# Nanobody variants against UPF0102 protein BN582_00935

An isoleucine on a β-strand marked the centre of the site on the target, UPF0102 protein BN582_00935 from Eubacteriales, offering both a hydrophobic side chain and a backbone free to hydrogen-bond. All structures, and all judgments of whether binding rose, fell or held, were computed rather than measured.

Target sequence: MKSQAKGKLGECIARIYLRLHLYKILEKNFRTNTGEIDIIAKKGETIVFVEVKFRTNTEKGLPREAVNYRKQKHIQNTALCYLKYKNCMESDIRFDVIEILNFKITHIKNAF

Starting nanobody: EVQLVESGGGLVEAGGSLRLSCVASGLTSEIYVMAWFRQVPGQEREFVSHIKWSDGSTYYADSVKGRFTISRDNAKNAMYLQMNELKPDDTAVYYCAASTFRVESYTLPRSYQFWGQGTQVTVSS

Co-folded model of the target and the binder:
Amino acid sequence: MKSQAKGKLGECIARIYLRLHLYKILEKNFRTNTGEIDIIAKKGETIVFVEVKFRTNTEKGLPREAVNYRKQKHIQNTALCYLKYKNCMESDIRFDVIEILNFKITHIKNAF
Amino acid sequence: EVQLVESGGGLVEAGGSLRLSCVASGLTSEIYVMAWFRQVPGQEREFVSHIKWSDGSTYYADSVKGRFTISRDNAKNAMYLQMNELKPDDTAVYYCAASTFRVESYTLPRSYQFWGQGTQVTVSS
Repeated sequence: MKSQAKGKLGECIARIYLRLHLYKILEKNFRTNTGEIDIIAKKGETIVFVEVKFRTNTEKGLPREAVNYRKQKHIQNTALCYLKYKNCMESDIRFDVIEILNFKITHIKNAF
Repeated sequence: EVQLVESGGGLVEAGGSLRLSCVASGLTSEIYVMAWFRQVPGQEREFVSHIKWSDGSTYYADSVKGRFTISRDNAKNAMYLQMNELKPDDTAVYYCAASTFRVESYTLPRSYQFWGQGTQVTVSS
């Protein structure tokens, strides 16, 4: 319950951050049999698939964790499903990560 | 799923030529771009060249421009790399890669979802 609520809060914060930076939110929690994408947004003509990482870890000095390879593949496969579903296979796309740590938002563009 | 199989690697003297081939199979209608990368042990994969599958437009890394030519045969779902004026610095495992996405840059390995197993190219001095 509490970790699910933190995840929902992180996703909400990320959507607000994206809207403030002039992204249009297209979908939230887009799900297929291949996986789930936390946020699908648009900036200009580019469709942006966003993974949200909410960290409450206070371990200073640890390197920022990349999205692991298996998770990346699931997100990419799910993105392909979205593009086919919306008939926008010709759209430019990008995969981003938004990390939220101790109320600090870090937007990593082209994360994978 | 797309499967990629490279061939054509080998040993050649400096100044010589080789032609690499990559044959794609499976769900090849979804391919948007194909590329060659190369890797020396202990280093990251280096971009060599890419070709857009739909219109044949090409792009080359500066280090190979003028010496290497990428081409395609859509009927055979094949891509080729003609490598001329080979130098010892061209020694590497060459990988074929394919992307189904339209992304900002095709010079990065992460832009590609499908990879071959690689073919060794060795250029002796």

That isoleucine, target Ile93, met the nanobody's CDR3. Binder Phe101 lay against target Gln76, Leu80, Leu83, Ile93 and Phe95. Binder Arg102 paired backbones with target Ile93 and rested on target Glu90 and Ser91, while binder Val103 also touched the isoleucine. Binder Glu104 and Arg110 hydrogen-bonded to target Asn110, the arginine also leaning on target Phe112. The backbone of binder Gln113 bonded to target Lys73, and Glu30 in CDR1 formed a salt bridge with target Lys84. Below, residues are the binder's unless labelled as the target's.

1. What Arg102→Asn did to predicted binding was leave it about as it was. Asparagine kept the backbone pairing and traded arginine's packing for hydrogen bonds to target Asp92 and the backbone of target Glu90. Tyr32 and Phe101 gained packing while Glu104 and Gln113 lost their hydrogen bonds, so the changes may have cancelled. The starting design remained the running best.

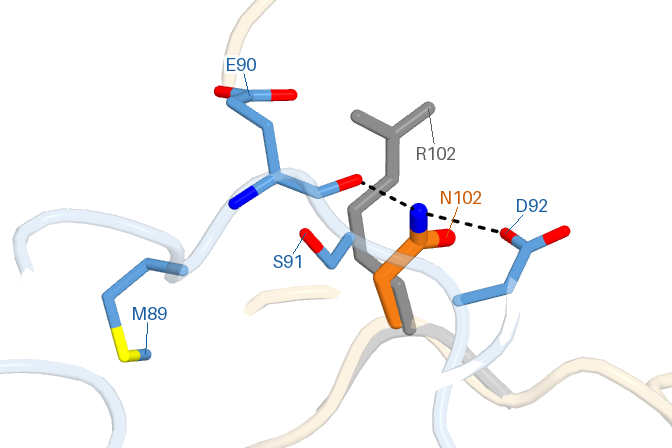
Arg102→Asn beside target Met89, Glu90, Ser91 and Asp92, with the old side chain gray, the new one orange and the target's residues blue. Only one of the repeated predictions is pictured each time, with dashes for its possible hydrogen bonds; some don't hold up in repeat predictions, and the text doesn't count them.

2. Phe101→Val/Arg102→Ile/Glu104→Gly/Arg110→His, modelled against the target, was a large regression from the running best. The nanobody could not be placed reliably. Valine may have been too small for the patch around target Leu80, but none of the four CDR3 substitutions was isolated.

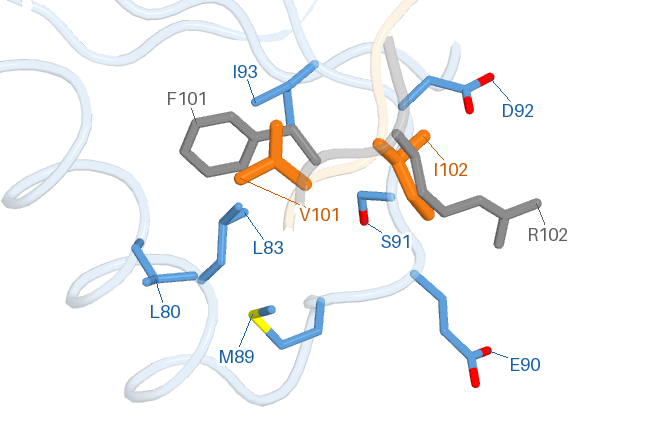
Arg102→Ile/Phe101→Val laid onto the earlier design's pose, near target Leu80, Leu83, Glu90 and Ile93.

3. Thr28→Val/Ser57→Lys/Ser99→Leu/Gln113→Asn left the nanobody a much weaker predicted binder, with no dependable pose. Of these positions, spread over all three CDRs, only Gln113 had made a steady contact, and that through its backbone. The contacts did not explain the loss.

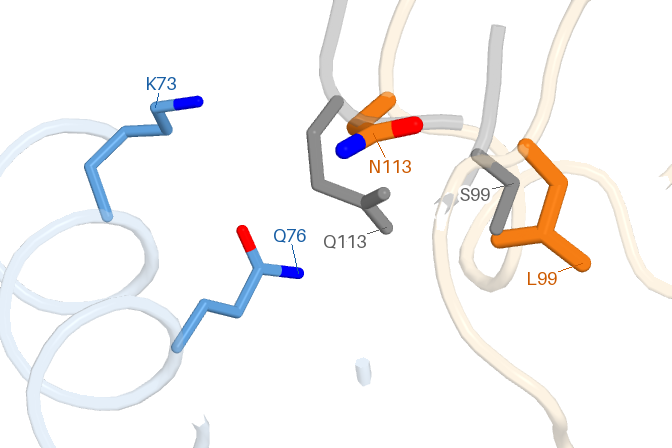
Gln113→Asn/Ser99→Leu with target Lys73 and Gln76.

4. Computed binding strength for the Arg102→Ser variant seemed higher than for the running best. Serine kept the backbone pairing and hydrogen-bonded to target Asp92. Tyr32 reached target Glu90 and Glu104 moved from target Asn110 to target Thr46, while the Glu30 salt bridge and Gln113 hydrogen bond lapsed. Asparagine had also bonded to target Asp92 without benefit, so that bond alone was an unlikely explanation. Ser102 was carried forward.

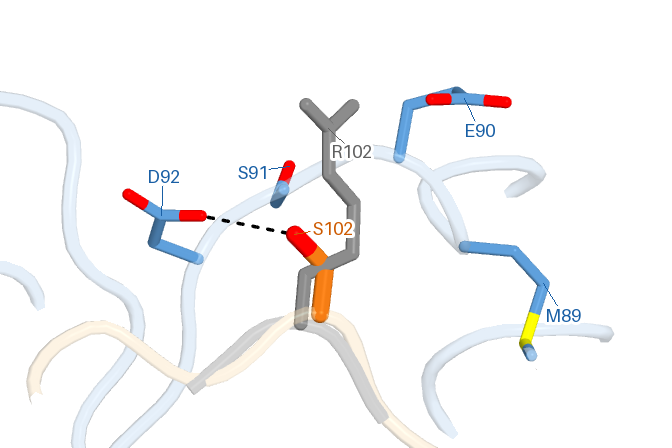
Arg102→Ser with target Met89, Glu90, Ser91 and Asp92.

5. The predicted effect of Thr100→His/Val103→Arg was to strengthen binding. Both old side chains had only grazed the target. His100 now rested on target Leu80, while Arg103 lay along target Ile93 and Phe95 and hydrogen-bonded to target Asn110 and the backbone of target Phe112. Arginine plausibly suited this spot because its long stem can cross hydrophobic surface and deliver a polar tip beyond it. Glu30 regained its salt bridge, and Glu104 lost contacts with target Thr46, Ile93 and Arg94. Both substitutions were kept, their separate shares unknown.

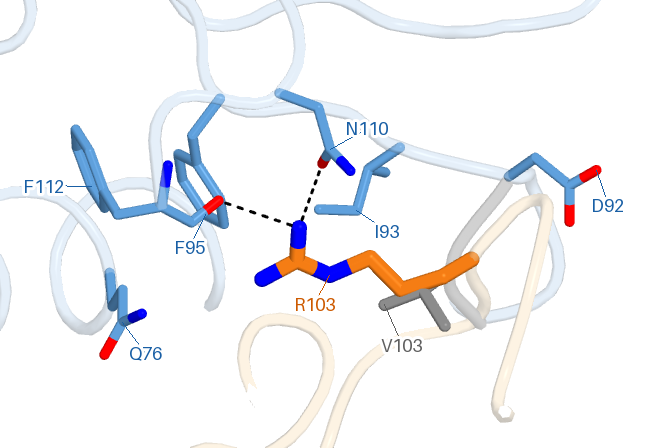
Val103→Arg with target Ile93, Phe95, Asn110 and Phe112.

6. Glu30→Arg/Arg103→Lys/Arg110→Phe/Phe114→Trp registered as a steep predicted regression, and no trustworthy complex emerged. Arg30 would have put a positive charge opposite target Lys84, and lysine lacks the branched tip available to Arg103 for hydrogen bonding. Either could have hurt, as could the new aromatic rings.

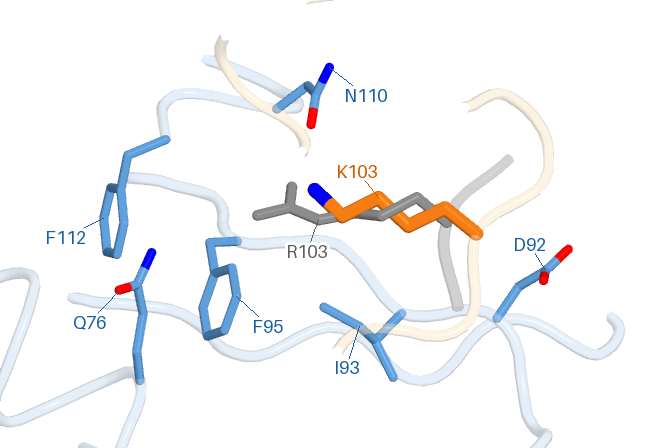
Arg103→Lys laid onto the earlier design's pose, near target Ile93, Phe95, Asn110 and Phe112.

7. Glu104→Ala left an about equally good binder in the prediction. By now the glutamate only brushed target Asp92, and alanine made no lasting contact, suggesting that this side chain was dispensable. The running best was unchanged.

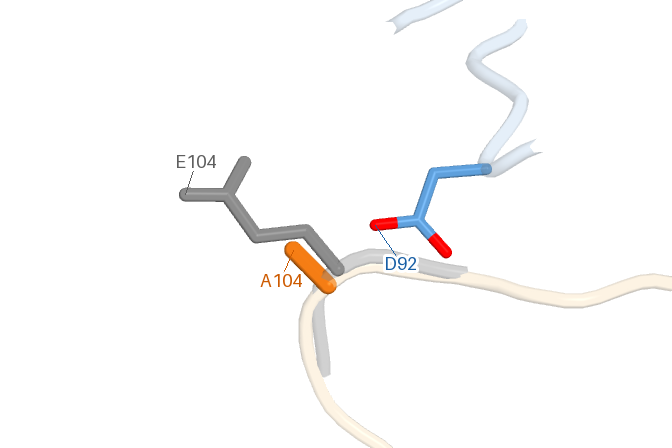
Glu104→Ala with target Asp92.

8. Predicted binding for the Ser54→Arg/Ser102→Arg/Glu104→Ala/Arg110→Lys variant was stronger than for the running best. Position 54 in CDR2, previously idle, formed a salt bridge with target Glu90. Arg102 formed another with target Asp92, lay against target Ser91, bonded to the backbone of target Glu90 and kept its strand pairing. Lys110 exchanged packing on target Phe112 for a bond to the backbone of target Asn110. Ala104 made no steady contact, and Tyr32 left target Glu90. Added positive charge facing an acidic loop was a plausible reason, though no single substitution could be credited. All four were carried forward.

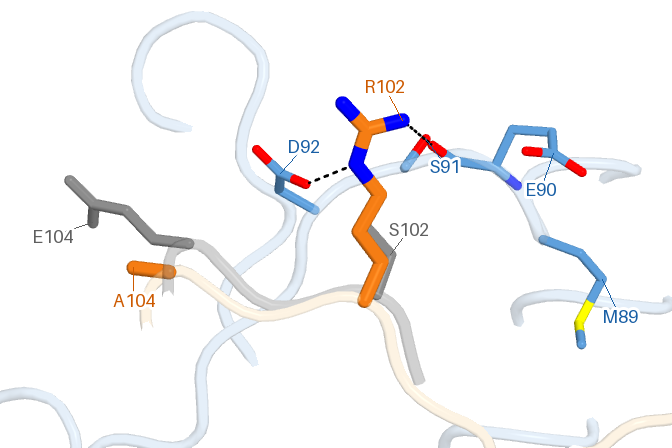
Ser102→Arg/Glu104→Ala with target Met89, Glu90, Ser91 and Asp92.

9. What Glu30→Asp did to computed binding was roughly preserve it. The shorter acid still paired with target Lys84 and also touched target Met89, so either length appeared to serve. The running best kept Glu30.

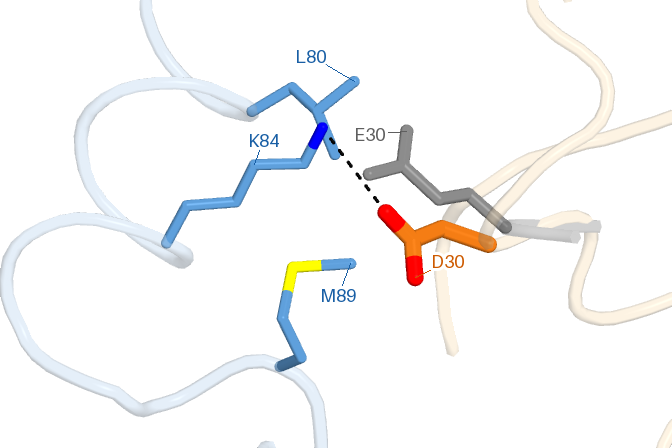
Glu30→Asp with target Leu80, Lys84 and Met89.

10. Phe101→Leu, modelled against the target, was a large step back from the running best. Leucine still met target Leu80, Ile93 and Phe95 but lost target Gln76, Ala79 and Leu83 on the helix. A new salt bridge from Arg102 to target Glu90 did not compensate. Hydrophobicity alone seemed insufficient, and the broad ring was probably needed to span helix and strand.

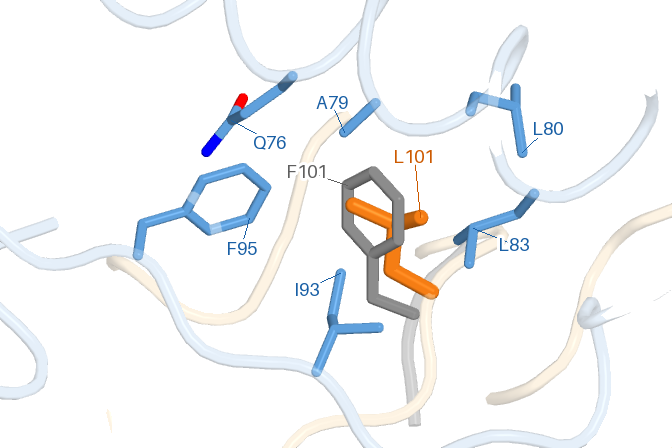
Phe101→Leu with target Gln76, Ala79, Leu80, Leu83, Ile93 and Phe95.

11. Arg54→Ile left the nanobody about as good a predicted binder as before. The salt bridge to target Glu90 disappeared, and Arg102 shifted its packing from target Asp92 to that glutamate. The bridge therefore seemed to add little, as is common for charge pairs exposed to water. Arg54 stayed.

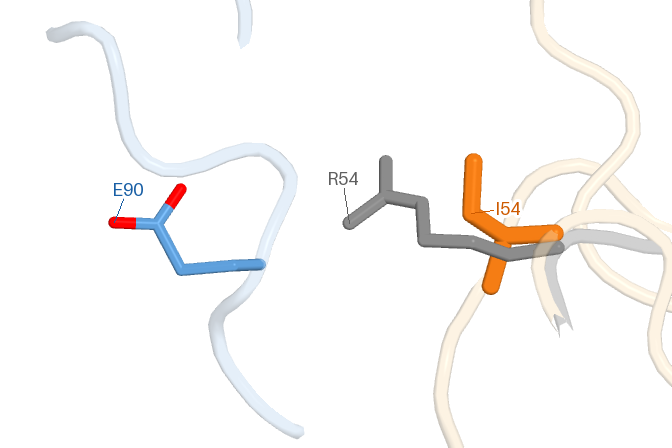
Arg54→Ile with target Glu90.

12. Modelled binding strength for the Arg54→Ala/His100→Lys/Thr107→Asp/Gln113→Asp variant seemed far lower than for the running best, and its placement was uncertain. Losing Arg54 had just been tolerated, which pointed tentatively to the other substitutions. These removed the histidine ring from target Leu80 and added acids to CDR3.

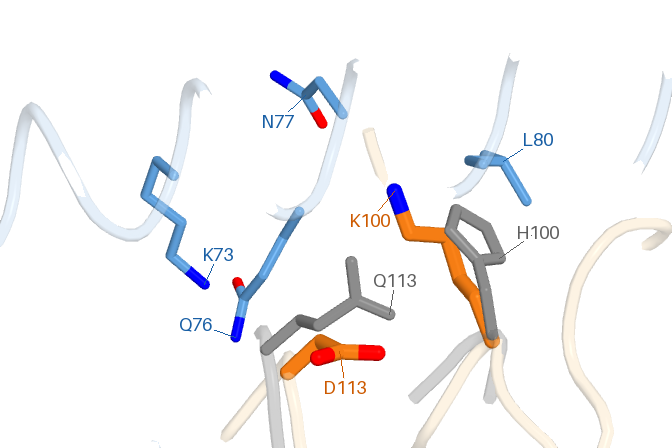
Gln113→Asp/His100→Lys with target Lys73, Gln76, Asn77 and Leu80.

13. The computed effect of Glu30→Asp/Arg54→Tyr/Phe101→Tyr/Arg102→Trp was to weaken binding greatly, leaving no settled pose. Asp30 had been harmless alone. Tyr101 may have pushed a hydroxyl into a snug hydrophobic patch, and Trp102 could not form a salt bridge with target Asp92, but these effects were not separated.

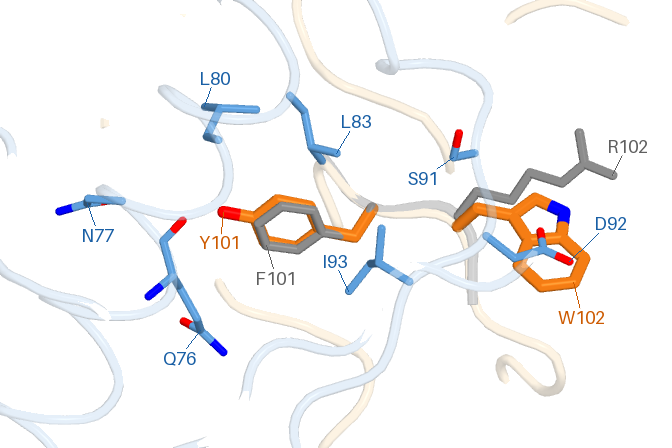
Arg102→Trp/Phe101→Tyr laid onto the earlier design's pose, near target Gln76, Leu80, Asp92 and Ile93.

14. Arg102→Ser/Lys110→Asp came out as a predicted regression from the running best. Serine retained the backbone pairing but reduced the salt bridge with target Asp92 to a hydrogen bond. Asp110 lost hold of target Asn110, while Tyr32 returned to target Glu90. Since serine had outperformed arginine in variant 4, the loss could have come from Asp110 or from the changed surroundings of position 102.

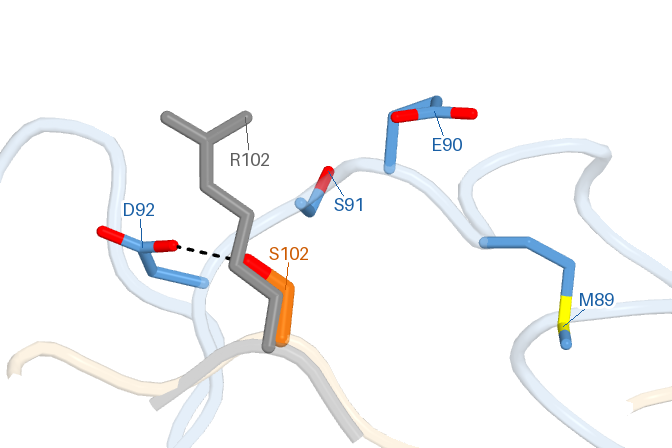
Arg102→Ser with target Met89, Glu90, Ser91 and Asp92.

15. Phe101→Val/Arg103→Leu/Lys110→Leu/Phe114→Glu left a far weaker predicted binder that could not be positioned with confidence. Valine is smaller even than the leucine tried at 101, and the new leucine side chains could not hydrogen-bond near target Asn110. Both changes may have contributed, whereas Phe114 had only skimmed target Lys73.

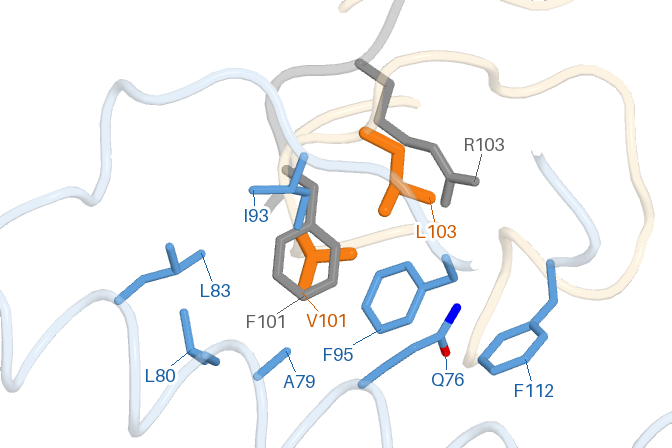
Phe101→Val/Arg103→Leu with target Leu80, Leu83, Ile93, Phe95 and Phe112.

16. Expected binding strength for the Phe101→Lys/Arg102→Lys/Arg103→Lys/Lys110→Thr variant fell far below that of the running best. With no reliable structure, the cause could only be inferred. A charge replaced the ring facing target Leu80 and Phe95, and the neighbouring arginines lost their guanidinium groups.

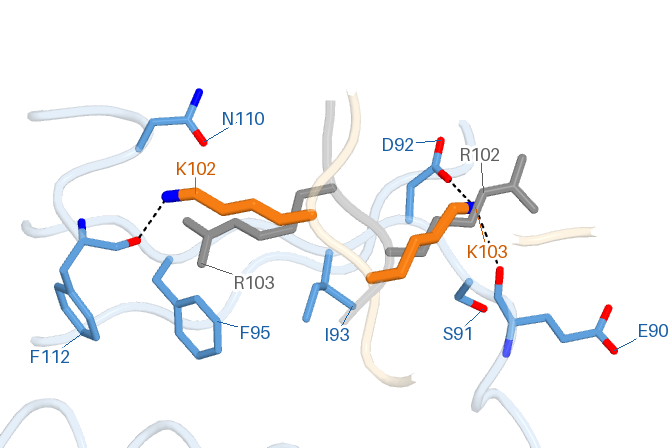
Arg102→Lys/Arg103→Lys with target Glu90, Asp92, Ile93, Asn110 and Phe112.

17. What Arg54→Val/Phe101→Arg/Arg102→Tyr/Lys110→Ala did to predicted binding was weaken it sharply, and no clear binding mode was found. Positive charge was withdrawn from the target's acidic loop and placed opposite its hydrophobic patch, probably a poor exchange.

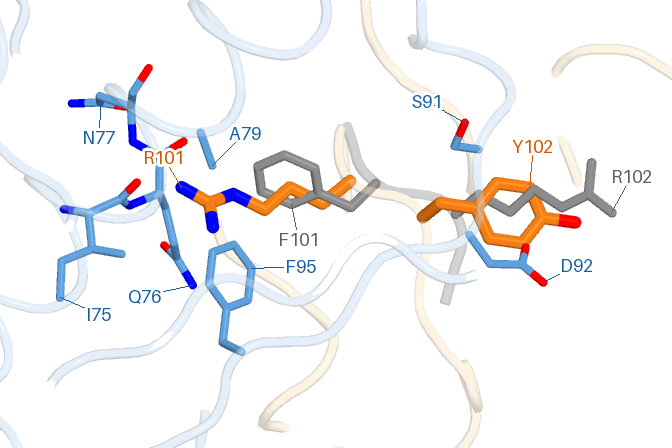
Arg102→Tyr/Phe101→Arg laid onto the earlier design's pose, near target Gln76, Ala79, Asp92 and Phe95.

18. Arg54→Lys/Phe101→Arg, modelled against the target, was a severe regression, again without a credible pose. Lysine preserved the charge at a position that had tolerated isoleucine, so replacing the Phe101 ring with arginine was the likelier cause.

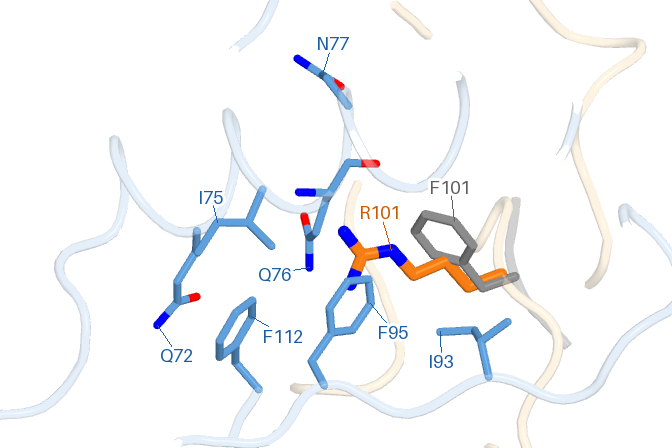
Phe101→Arg laid onto the earlier design's pose, near target Ile75, Gln76, Ile93 and Phe95.

Variant 8 was the best design overall and was predicted to bind far better than the start. It carried Ser54→Arg/Thr100→His/Val103→Arg/Glu104→Ala/Arg110→Lys, with position 102 back at its original arginine.

Final nanobody: EVQLVESGGGLVEAGGSLRLSCVASGLTSEIYVMAWFRQVPGQEREFVSHIKWRDGSTYYADSVKGRFTISRDNAKNAMYLQMNELKPDDTAVYYCAASHFRRASYTLPKSYQFWGQGTQVTVSS

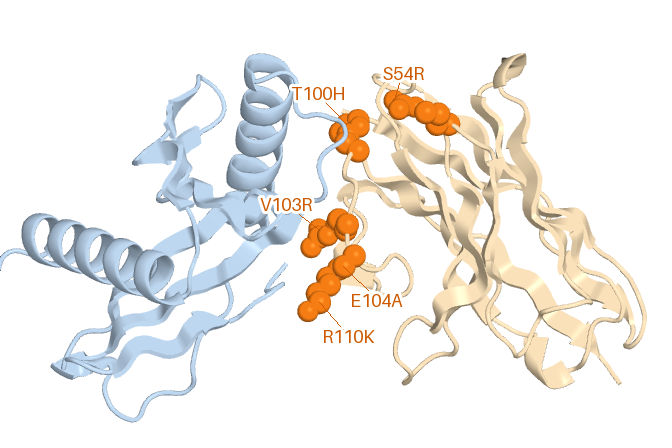
The whole final complex, with the target pale blue, the binder pale orange and side chains that differ from the start as orange spheres.

The predictions favored an interface carried by CDR3 positions 100 to 103. The clearest preference was for phenylalanine at 101, between the target's helix and strand. Position 102 paired its backbone with target Ile93 and, in the improved designs, offered target Asp92 a polar partner, serine or arginine depending on context. His100 and Arg103 were favored together, one covering target Leu80 and the other reaching across target Ile93 and Phe95 to target Asn110. At the edges, either acid at 30 suited target Lys84, the best design had lysine at 110, and neither Arg54 nor Glu104 seemed necessary.

The predictions disfavored every variant that replaced Phe101, even with leucine alone. Combinations that removed His100 or Arg103, reversed the charge at 30 or took the positive charge from 110 also fared poorly, although those substitutions were never tested singly.